The target is inosine-5-monophosphate dehydrogenase from Betaproteobacteria.

Target sequence: MPMRKVGDVIRGQTVVTAARTLSVFEASKKMAQARVGAIMVVEGERLTGLFTERDALNRVLATGLDPTRTTLADVMTTTLQTIDAEQPLGHAMHLMFEGGFRHVPVVKGDRPIGMVSARDALGTEMIAFEQELEQRASITELL

Starting nanobody, numbered sequentially along the chain: QVQLQESGGGLVQPGGSLRLSCAASGTIISISFMGWYRQAPGKERELVASINEGGSKNYAESVEGRFTISRDNVKNTLYLQMNSLKPEDTAMYYCRDADRDSWGQGTQVTVSS

The two are predicted to dock like this:
Amino acid sequence: MPMRKVGDVIRGQTVVTAARTLSVFEASKKMAQARVGAIMVVEGERLTGLFTERDALNRVLATGLDPTRTTLADVMTTTLQTIDAEQPLGHAMHLMFEGGFRHVPVVKGDRPIGMVSARDALGTEMIAFEQELEQRASITELL
Amino acid sequence: QVQLQESGGGLVQPGGSLRLSCAASGTIISISFMGWYRQAPGKERELVASINEGGSKNYAESVEGRFTISRDNVKNTLYLQMNSLKPEDTAMYYCRDADRDSWGQGTQVTVSS
Repeated sequence: MPMRKVGDVIRGQTVVTAARTLSVFEASKKMAQARVGAIMVVEGERLTGLFTERDALNRVLATGLDPTRTTLADVMTTTLQTIDAEQPLGHAMHLMFEGGFRHVPVVKGDRPIGMVSARDALGTEMIAFEQELEQRASITELL
Repeated sequence: QVQLQESGGGLVQPGGSLRLSCAASGTIISISFMGWYRQAPGKERELVASINEGGSKNYAESVEGRFTISRDNVKNTLYLQMNSLKPEDTAMYYCRDADRDSWGQGTQVTVSS
């Protein structure tokens, strides 16, 4: 079974971003409305950081910072591992496993074009498996 | 195992300075969200300063302009430079790795004449 490419997983995604000056409170509302577990922080079109639900818990709430007075720049992750759309989904899964994180930004150059989550990666593999089973069933029907 | 060990506390006169150190093992402070906390007698532990992996710093209002958080990535050590110390800065000071919720044992700072 051929491995899906990252570009296939992110096709049609709305890219959810924020400026580094946005408050954690407003960023969290944006993440909730978009139903994403992470938001990409940009300067212009350049990816500069990542802020996740895990960061909100550990770096903001459990640290005792005020989400309305704390900016993404204060708490975002800036040492980023990214991937491009032409790479296999398995490489994104490997990065997440080795790094202990659940989200990998997908970039073209420095510009974010999507994000792969561990949940999205698993769902995509299940869909591919089901499609293969249906293809085999169709061939059997010709007999 | 994460281990954090603070040092550099002591007795100092008002207006004086101290530099606290936090030596870390089992974690890499250059890619962790690190912070200093303090606890005065009869008070709750409070955040004093924090630093993310990109070097963005945050300070409690009561210490801003007087304290500086920094790190040495080679020594894997977090610092707190405390200048213009006041009696209300008297507390036990703790180092924390927020990403792993790991704490040091603390170092006492006493500001008194």

Every structure and every shift in binding described here is a computed prediction, not a laboratory measurement.

What happens if the nanobody takes F33L/N52K/G54H? Its F33, in CDR1, rests against target R59 and V75. In CDR2, N52 hydrogen-bonds to the backbone of target A73 and M76, and G54 grazes target T78.

Prediction: Computed binding goes down sharply, with no reliable placement of the nanobody, so the starting design remains the incumbent. Lysine probably cannot reproduce the short amide's hydrogen bonds, though any of the three changes could be responsible.

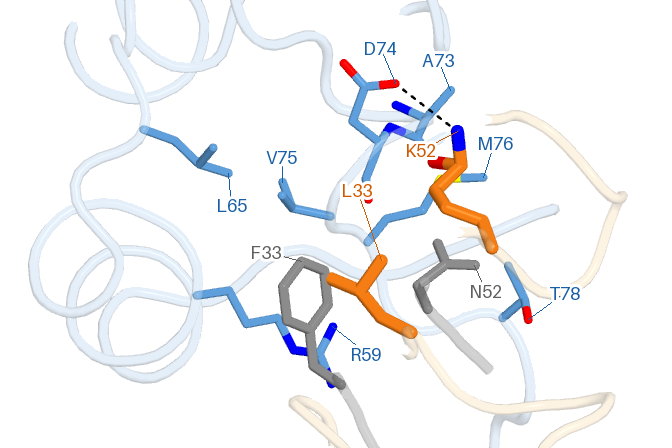
N52K and F33L near target R59 and A73 to M76, with old side chains gray, new ones orange and target residues blue. These views use one predicted model apiece and draw its polar contacts as dashes; the discussion ignores those that don't recur across predictions.

How does E53N/A98H fare? Binder E53 lies against target T77 and T78, while A98, in CDR3, brushes target N58 and T63.

Prediction: This variant is predicted to destabilize the complex greatly. Its position on the target is too uncertain for contacts to explain why.

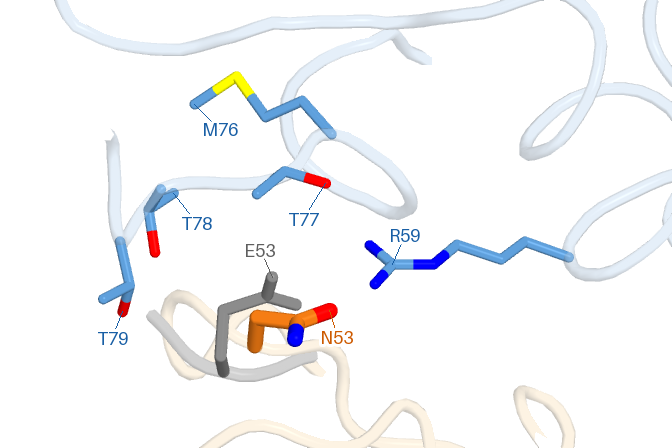
E53N overlaid on the incumbent's pose, beside target R59 and M76 to T79.

What about F33Y/D99E, which adds a hydroxyl to one side chain and a methylene to another? Binder F33 contacts target R59 and V75, and binder D99 forms a salt bridge with that same arginine.

Prediction: Predicted binding is much reduced, and no dependable pose emerges. Both ring and charge are preserved, so the fit around target R59 may depend on exact size and reach.

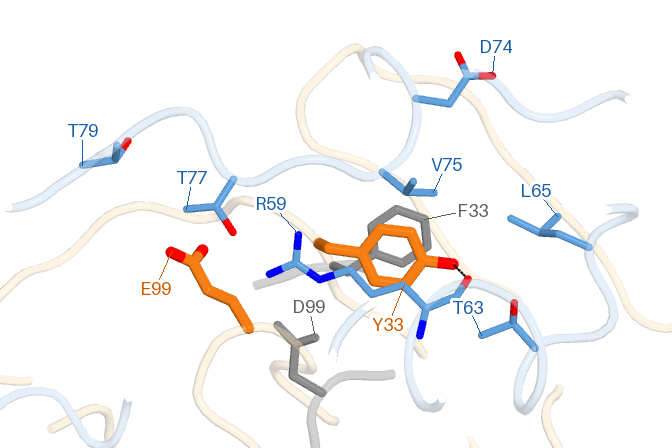
F33Y and D99E with target residues including R59, T63 and V75.

Suppose the pair is F33L/N58F? It replaces the ring beside target R59 and V75, along with the binder's own N58, which leans on target L65.

Prediction: Computed binding falls steeply, leaving no trustworthy arrangement of the two chains. Leucine may lack the flat face that suits an arginine neighbor, but its effect cannot be separated from that of N58F.

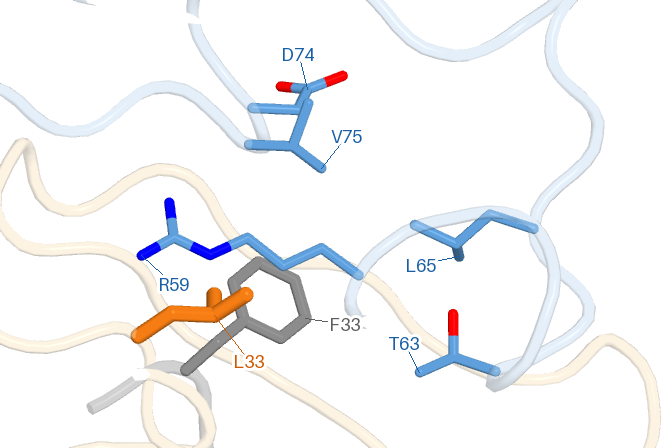
F33L among target R59, T63, L65, D74 and V75.

What comes of three larger side chains, F33Y/G54Y/A98V? Binder F33 sits on target R59 and V75, whereas G54 only skims target T78, as A98 does target N58 and T63.

Prediction: The complex is predicted to be far less stable, and its geometry is unresolved. Crowding is plausible, although there are no reliable contacts to locate it.

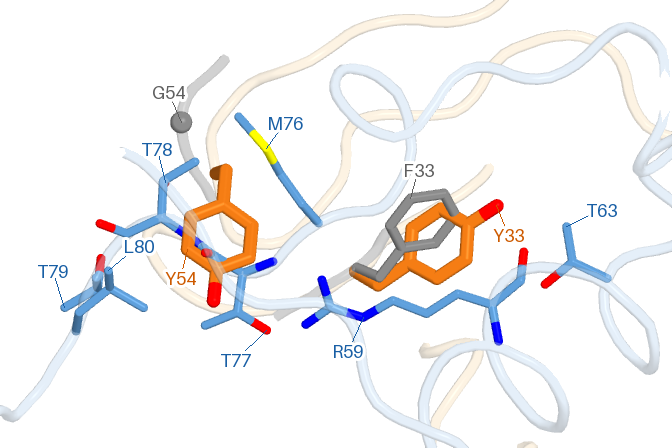
F33Y and G54Y superimposed on the incumbent's pose, near target R59 and M76 to L80.

Where does N58H/R96Y/A98L lead? Binder N58 contacts target L65, binder R96 hydrogen-bonds to target T63, and binder A98 lightly meets target N58 and T63.

Prediction: Predicted binding drops a long way, without a credible docked structure. Which change does the damage is unclear, and the starting design is still the incumbent.

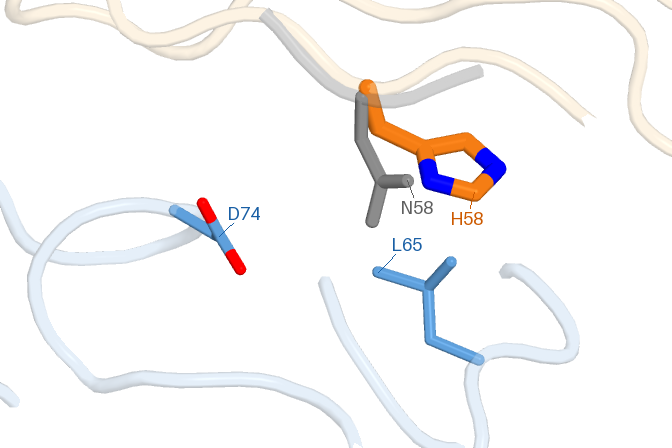
N58H placed on the incumbent's pose, next to target L65 and D74.

What does I31L/S56N do? In CDR1, I31 just reaches target T79, and in CDR2, S56 hydrogen-bonds to target D74.

Prediction: Computed binding goes up, and this variant becomes the incumbent. L31 now settles against target T79, while N56 trades the hydrogen bond for packing against target A73 and D74. Binder N58 gains contact with target D74, and E53 loses its packing with target T77. A closer fit at either changed position could account for the gain.

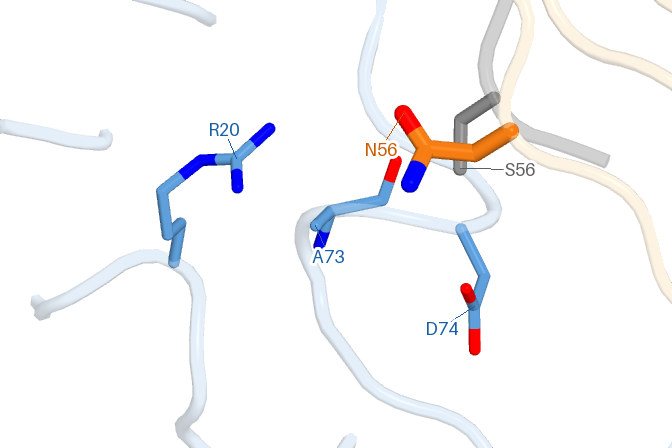
S56N beside target R20, A73 and D74.

With L31 and N56 in place, what follows from S32T/E53D? Binder S32 has no consistent partner, and E53, in this incumbent, forms a salt bridge with target R59.

Prediction: The pair is predicted to stabilize the complex greatly, and both changes carry forward. D53 nestles against target T77 and T78 and hydrogen-bonds to both backbone and side chain of target T78 and T79. T32 still finds no lasting contact, and binder N58 loses its packing with target D74. The shorter acid seems well placed to accept bonds from threonine hydroxyls and backbone amides, although E53D is not tested alone.

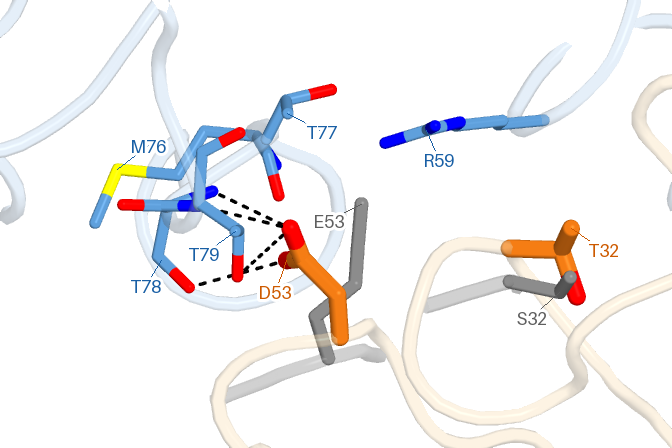
E53D and S32T with target R59 and M76 to T79.

How does the new incumbent respond to G54A/A98K? The backbone of binder G54 now hydrogen-bonds to target T78, and binder A98 remains at the fringe of target N58 and T63.

Prediction: Predicted binding is severely reduced, and the nanobody finds no convincing position. Alanine may disfavor a loop shape that glycine allows, or lysine may be repelled by target R59.

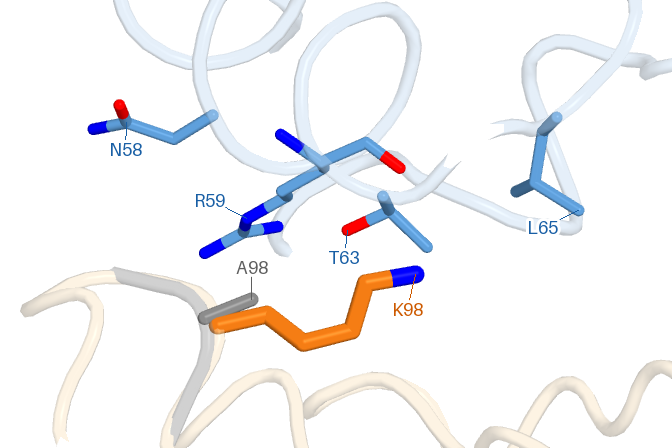
A98K overlaid on the incumbent's pose, near target N58, R59, T63 and L65.

What if two neighbors both become glutamine, in D53Q/G54Q? Binder D53 engages target T77 through T79, and G54 adds its backbone bond to target T78.

Prediction: Computed binding plunges, and the pose is uncertain. A longer, neutral side chain at 53 and the loss of glycine at 54 could each upset the bonds to the target's threonines.

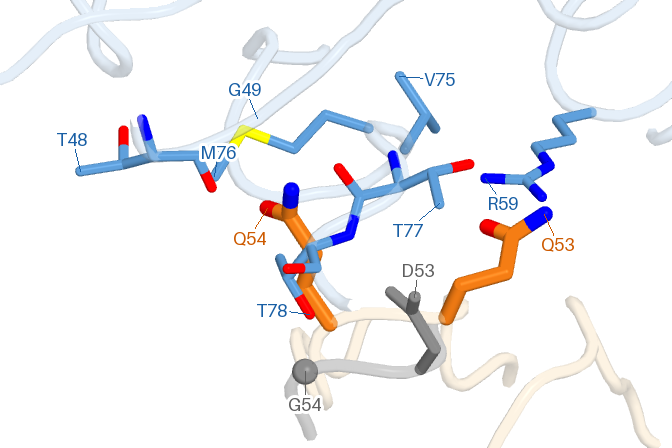
D53Q and G54Q superimposed on the incumbent's pose, with target R59 and V75 to T78.

What is the effect of T32N/K57A/A98V? Binder T32 has no regular contact, K57 grazes target D74, and A98 brushes target N58 and T63.

Prediction: Predicted binding is improved, and all three changes join the incumbent. N32 lightly touches target R59, A57 still grazes target D74, and V98 skims target N58, R59 and T63. Meanwhile, L31 loses its packing with target T79, and target T63 loses both packing from framework L47 and its hydrogen bond from binder R96. These contacts do not explain the gain. A98V also appeared in the unsuccessful F33Y/G54Y/A98V, a reminder that a losing combination does not condemn each member.

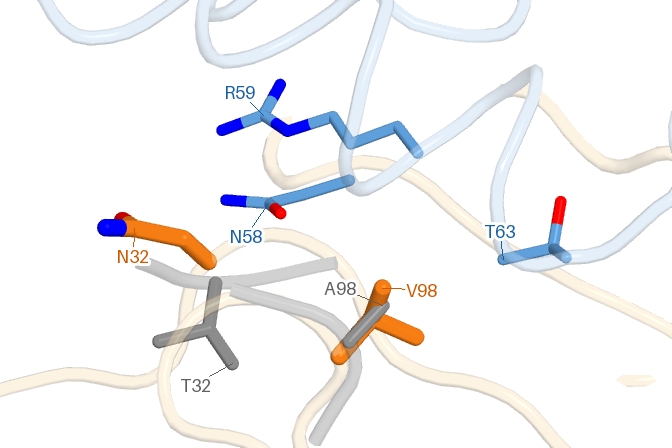
A98V and T32N near target N58, R59 and T63.

On this background, how does F33L/N52S/D99E turn out? Binder F33 contacts target R59 and V75. N52 bonds to the backbone of target A73 and M76 and rests on target D74. Binder D99 pairs with target R59 while lying near the like charge of target D55.

Prediction: The changes are predicted to destabilize the complex heavily, and no pose can be trusted. Serine may be too short to bridge the two backbone sites, but both accompanying changes have also appeared in other losing variants.

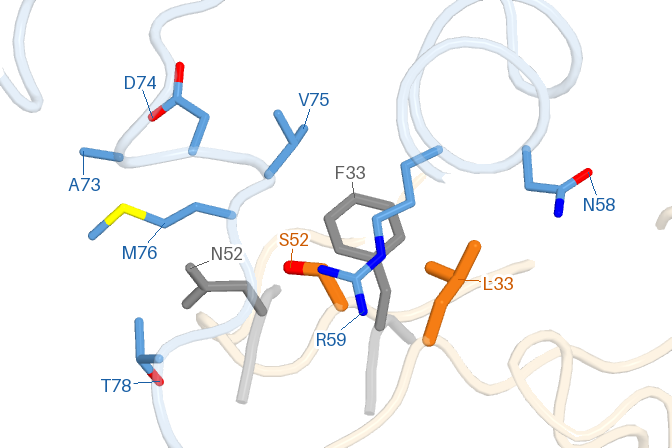
N52S and F33L with target R59 and A73 to M76.

What results from D53E/G54S/N56S? Binder D53 and G54 hold the target's T77 to T79 stretch, and binder N56 lies against target A73.

Prediction: Computed binding goes far down. E53 keeps the hydrogen bonds to target T78 and T79 but no longer packs against target T77. S54 only grazes target T78, and S56 bonds to target D74 again. Losing the glycine's backbone bond may matter, though the surviving contacts make so large a drop hard to explain.

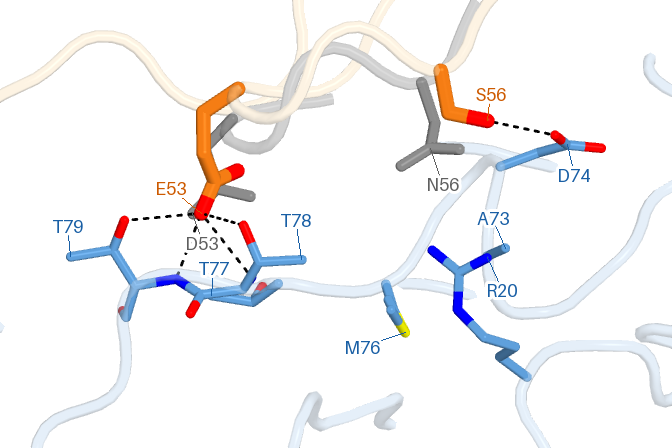
D53E and N56S beside target A73, D74 and M76 to T79.

And D53E/G54S, with N56 left in place? Again this replaces the aspartate bonded to target T78 and T79 and the glycine bonded to target T78.

Prediction: Predicted binding is again greatly reduced, so the loss does not require N56S. E53 contacts target T77 and bonds only to the backbone of target T78. S54 also bonds to that threonine, and binder N58 regains contact with target D74. The loop probably prefers the shorter acid, the glycine, or both.

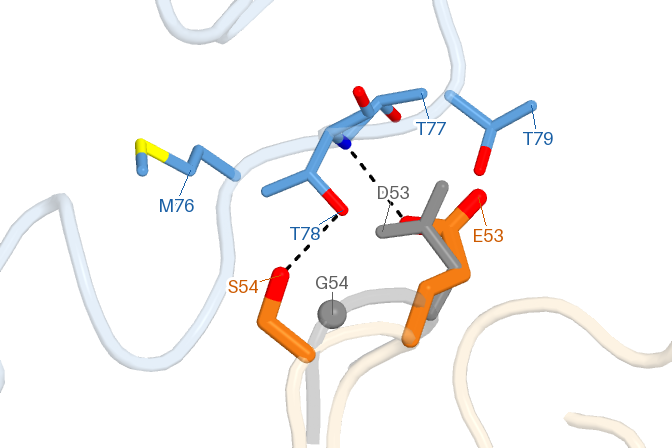
D53E and G54S against target M76 to T79.

What does altering two charges with D53K/R96Q bring? Binder D53 has its network with target T77 through T79, while R96 now only just reaches target T63.

Prediction: Computed binding goes down, and the incumbent stands. K53 merely brushes target T78 and T79, Q96 has no consistent contact, and binder N52 loses its packing with target D74. A lysine side chain cannot accept hydrogen bonds as aspartate does, which is a likely cause, though R96Q may contribute.

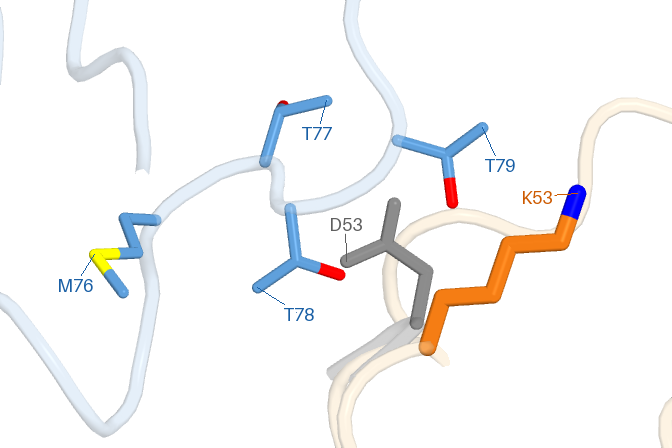
D53K alongside target M76 to T79.

The best design carries I31L/S32N/E53D/S56N/K57A/A98V. Its predicted binding is greatly improved over the start, and its interface is modelled with confidence.

Final sequence: QVQLQESGGGLVQPGGSLRLSCAASGTIISLNFMGWYRQAPGKERELVASINDGGNANYAESVEGRFTISRDNVKNTLYLQMNSLKPEDTAMYYCRDVDRDSWGQGTQVTVSS

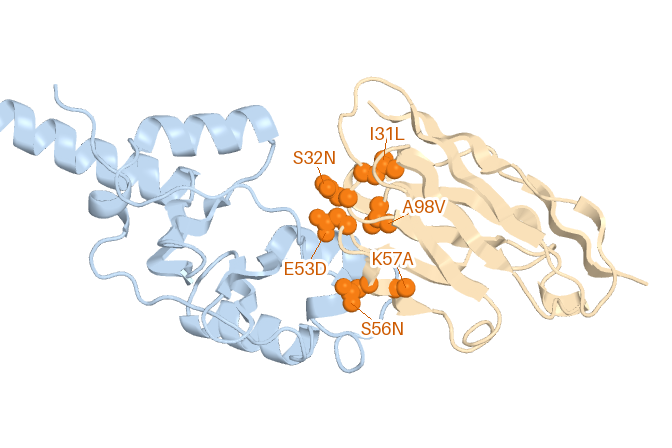
The whole final complex, with the target pale blue, the binder pale orange and side chains that differ from the start as orange spheres.

So what does this target want from a binder? The predictions favor a CDR2 that hydrogen-bonds along target A73 to T79: asparagine at 52 for the backbone, a short aspartate at 53 for the threonines, and glycine at 54. Asparagine at 56 adds packing with target A73, and framework L47 offers a hydrophobic partner for target L65. Around target R59, they favor the flat ring of F33 and the short acid of D99.

They disfavor replacing binder F33, N52, G54 or D99, and lengthening or reversing the charge-bearing side chain of D53, although all of that evidence comes from combined changes. The binder's lighter contacts, at 31, 32, 57 and 98, appear to leave room for adjustment with small or medium uncharged side chains.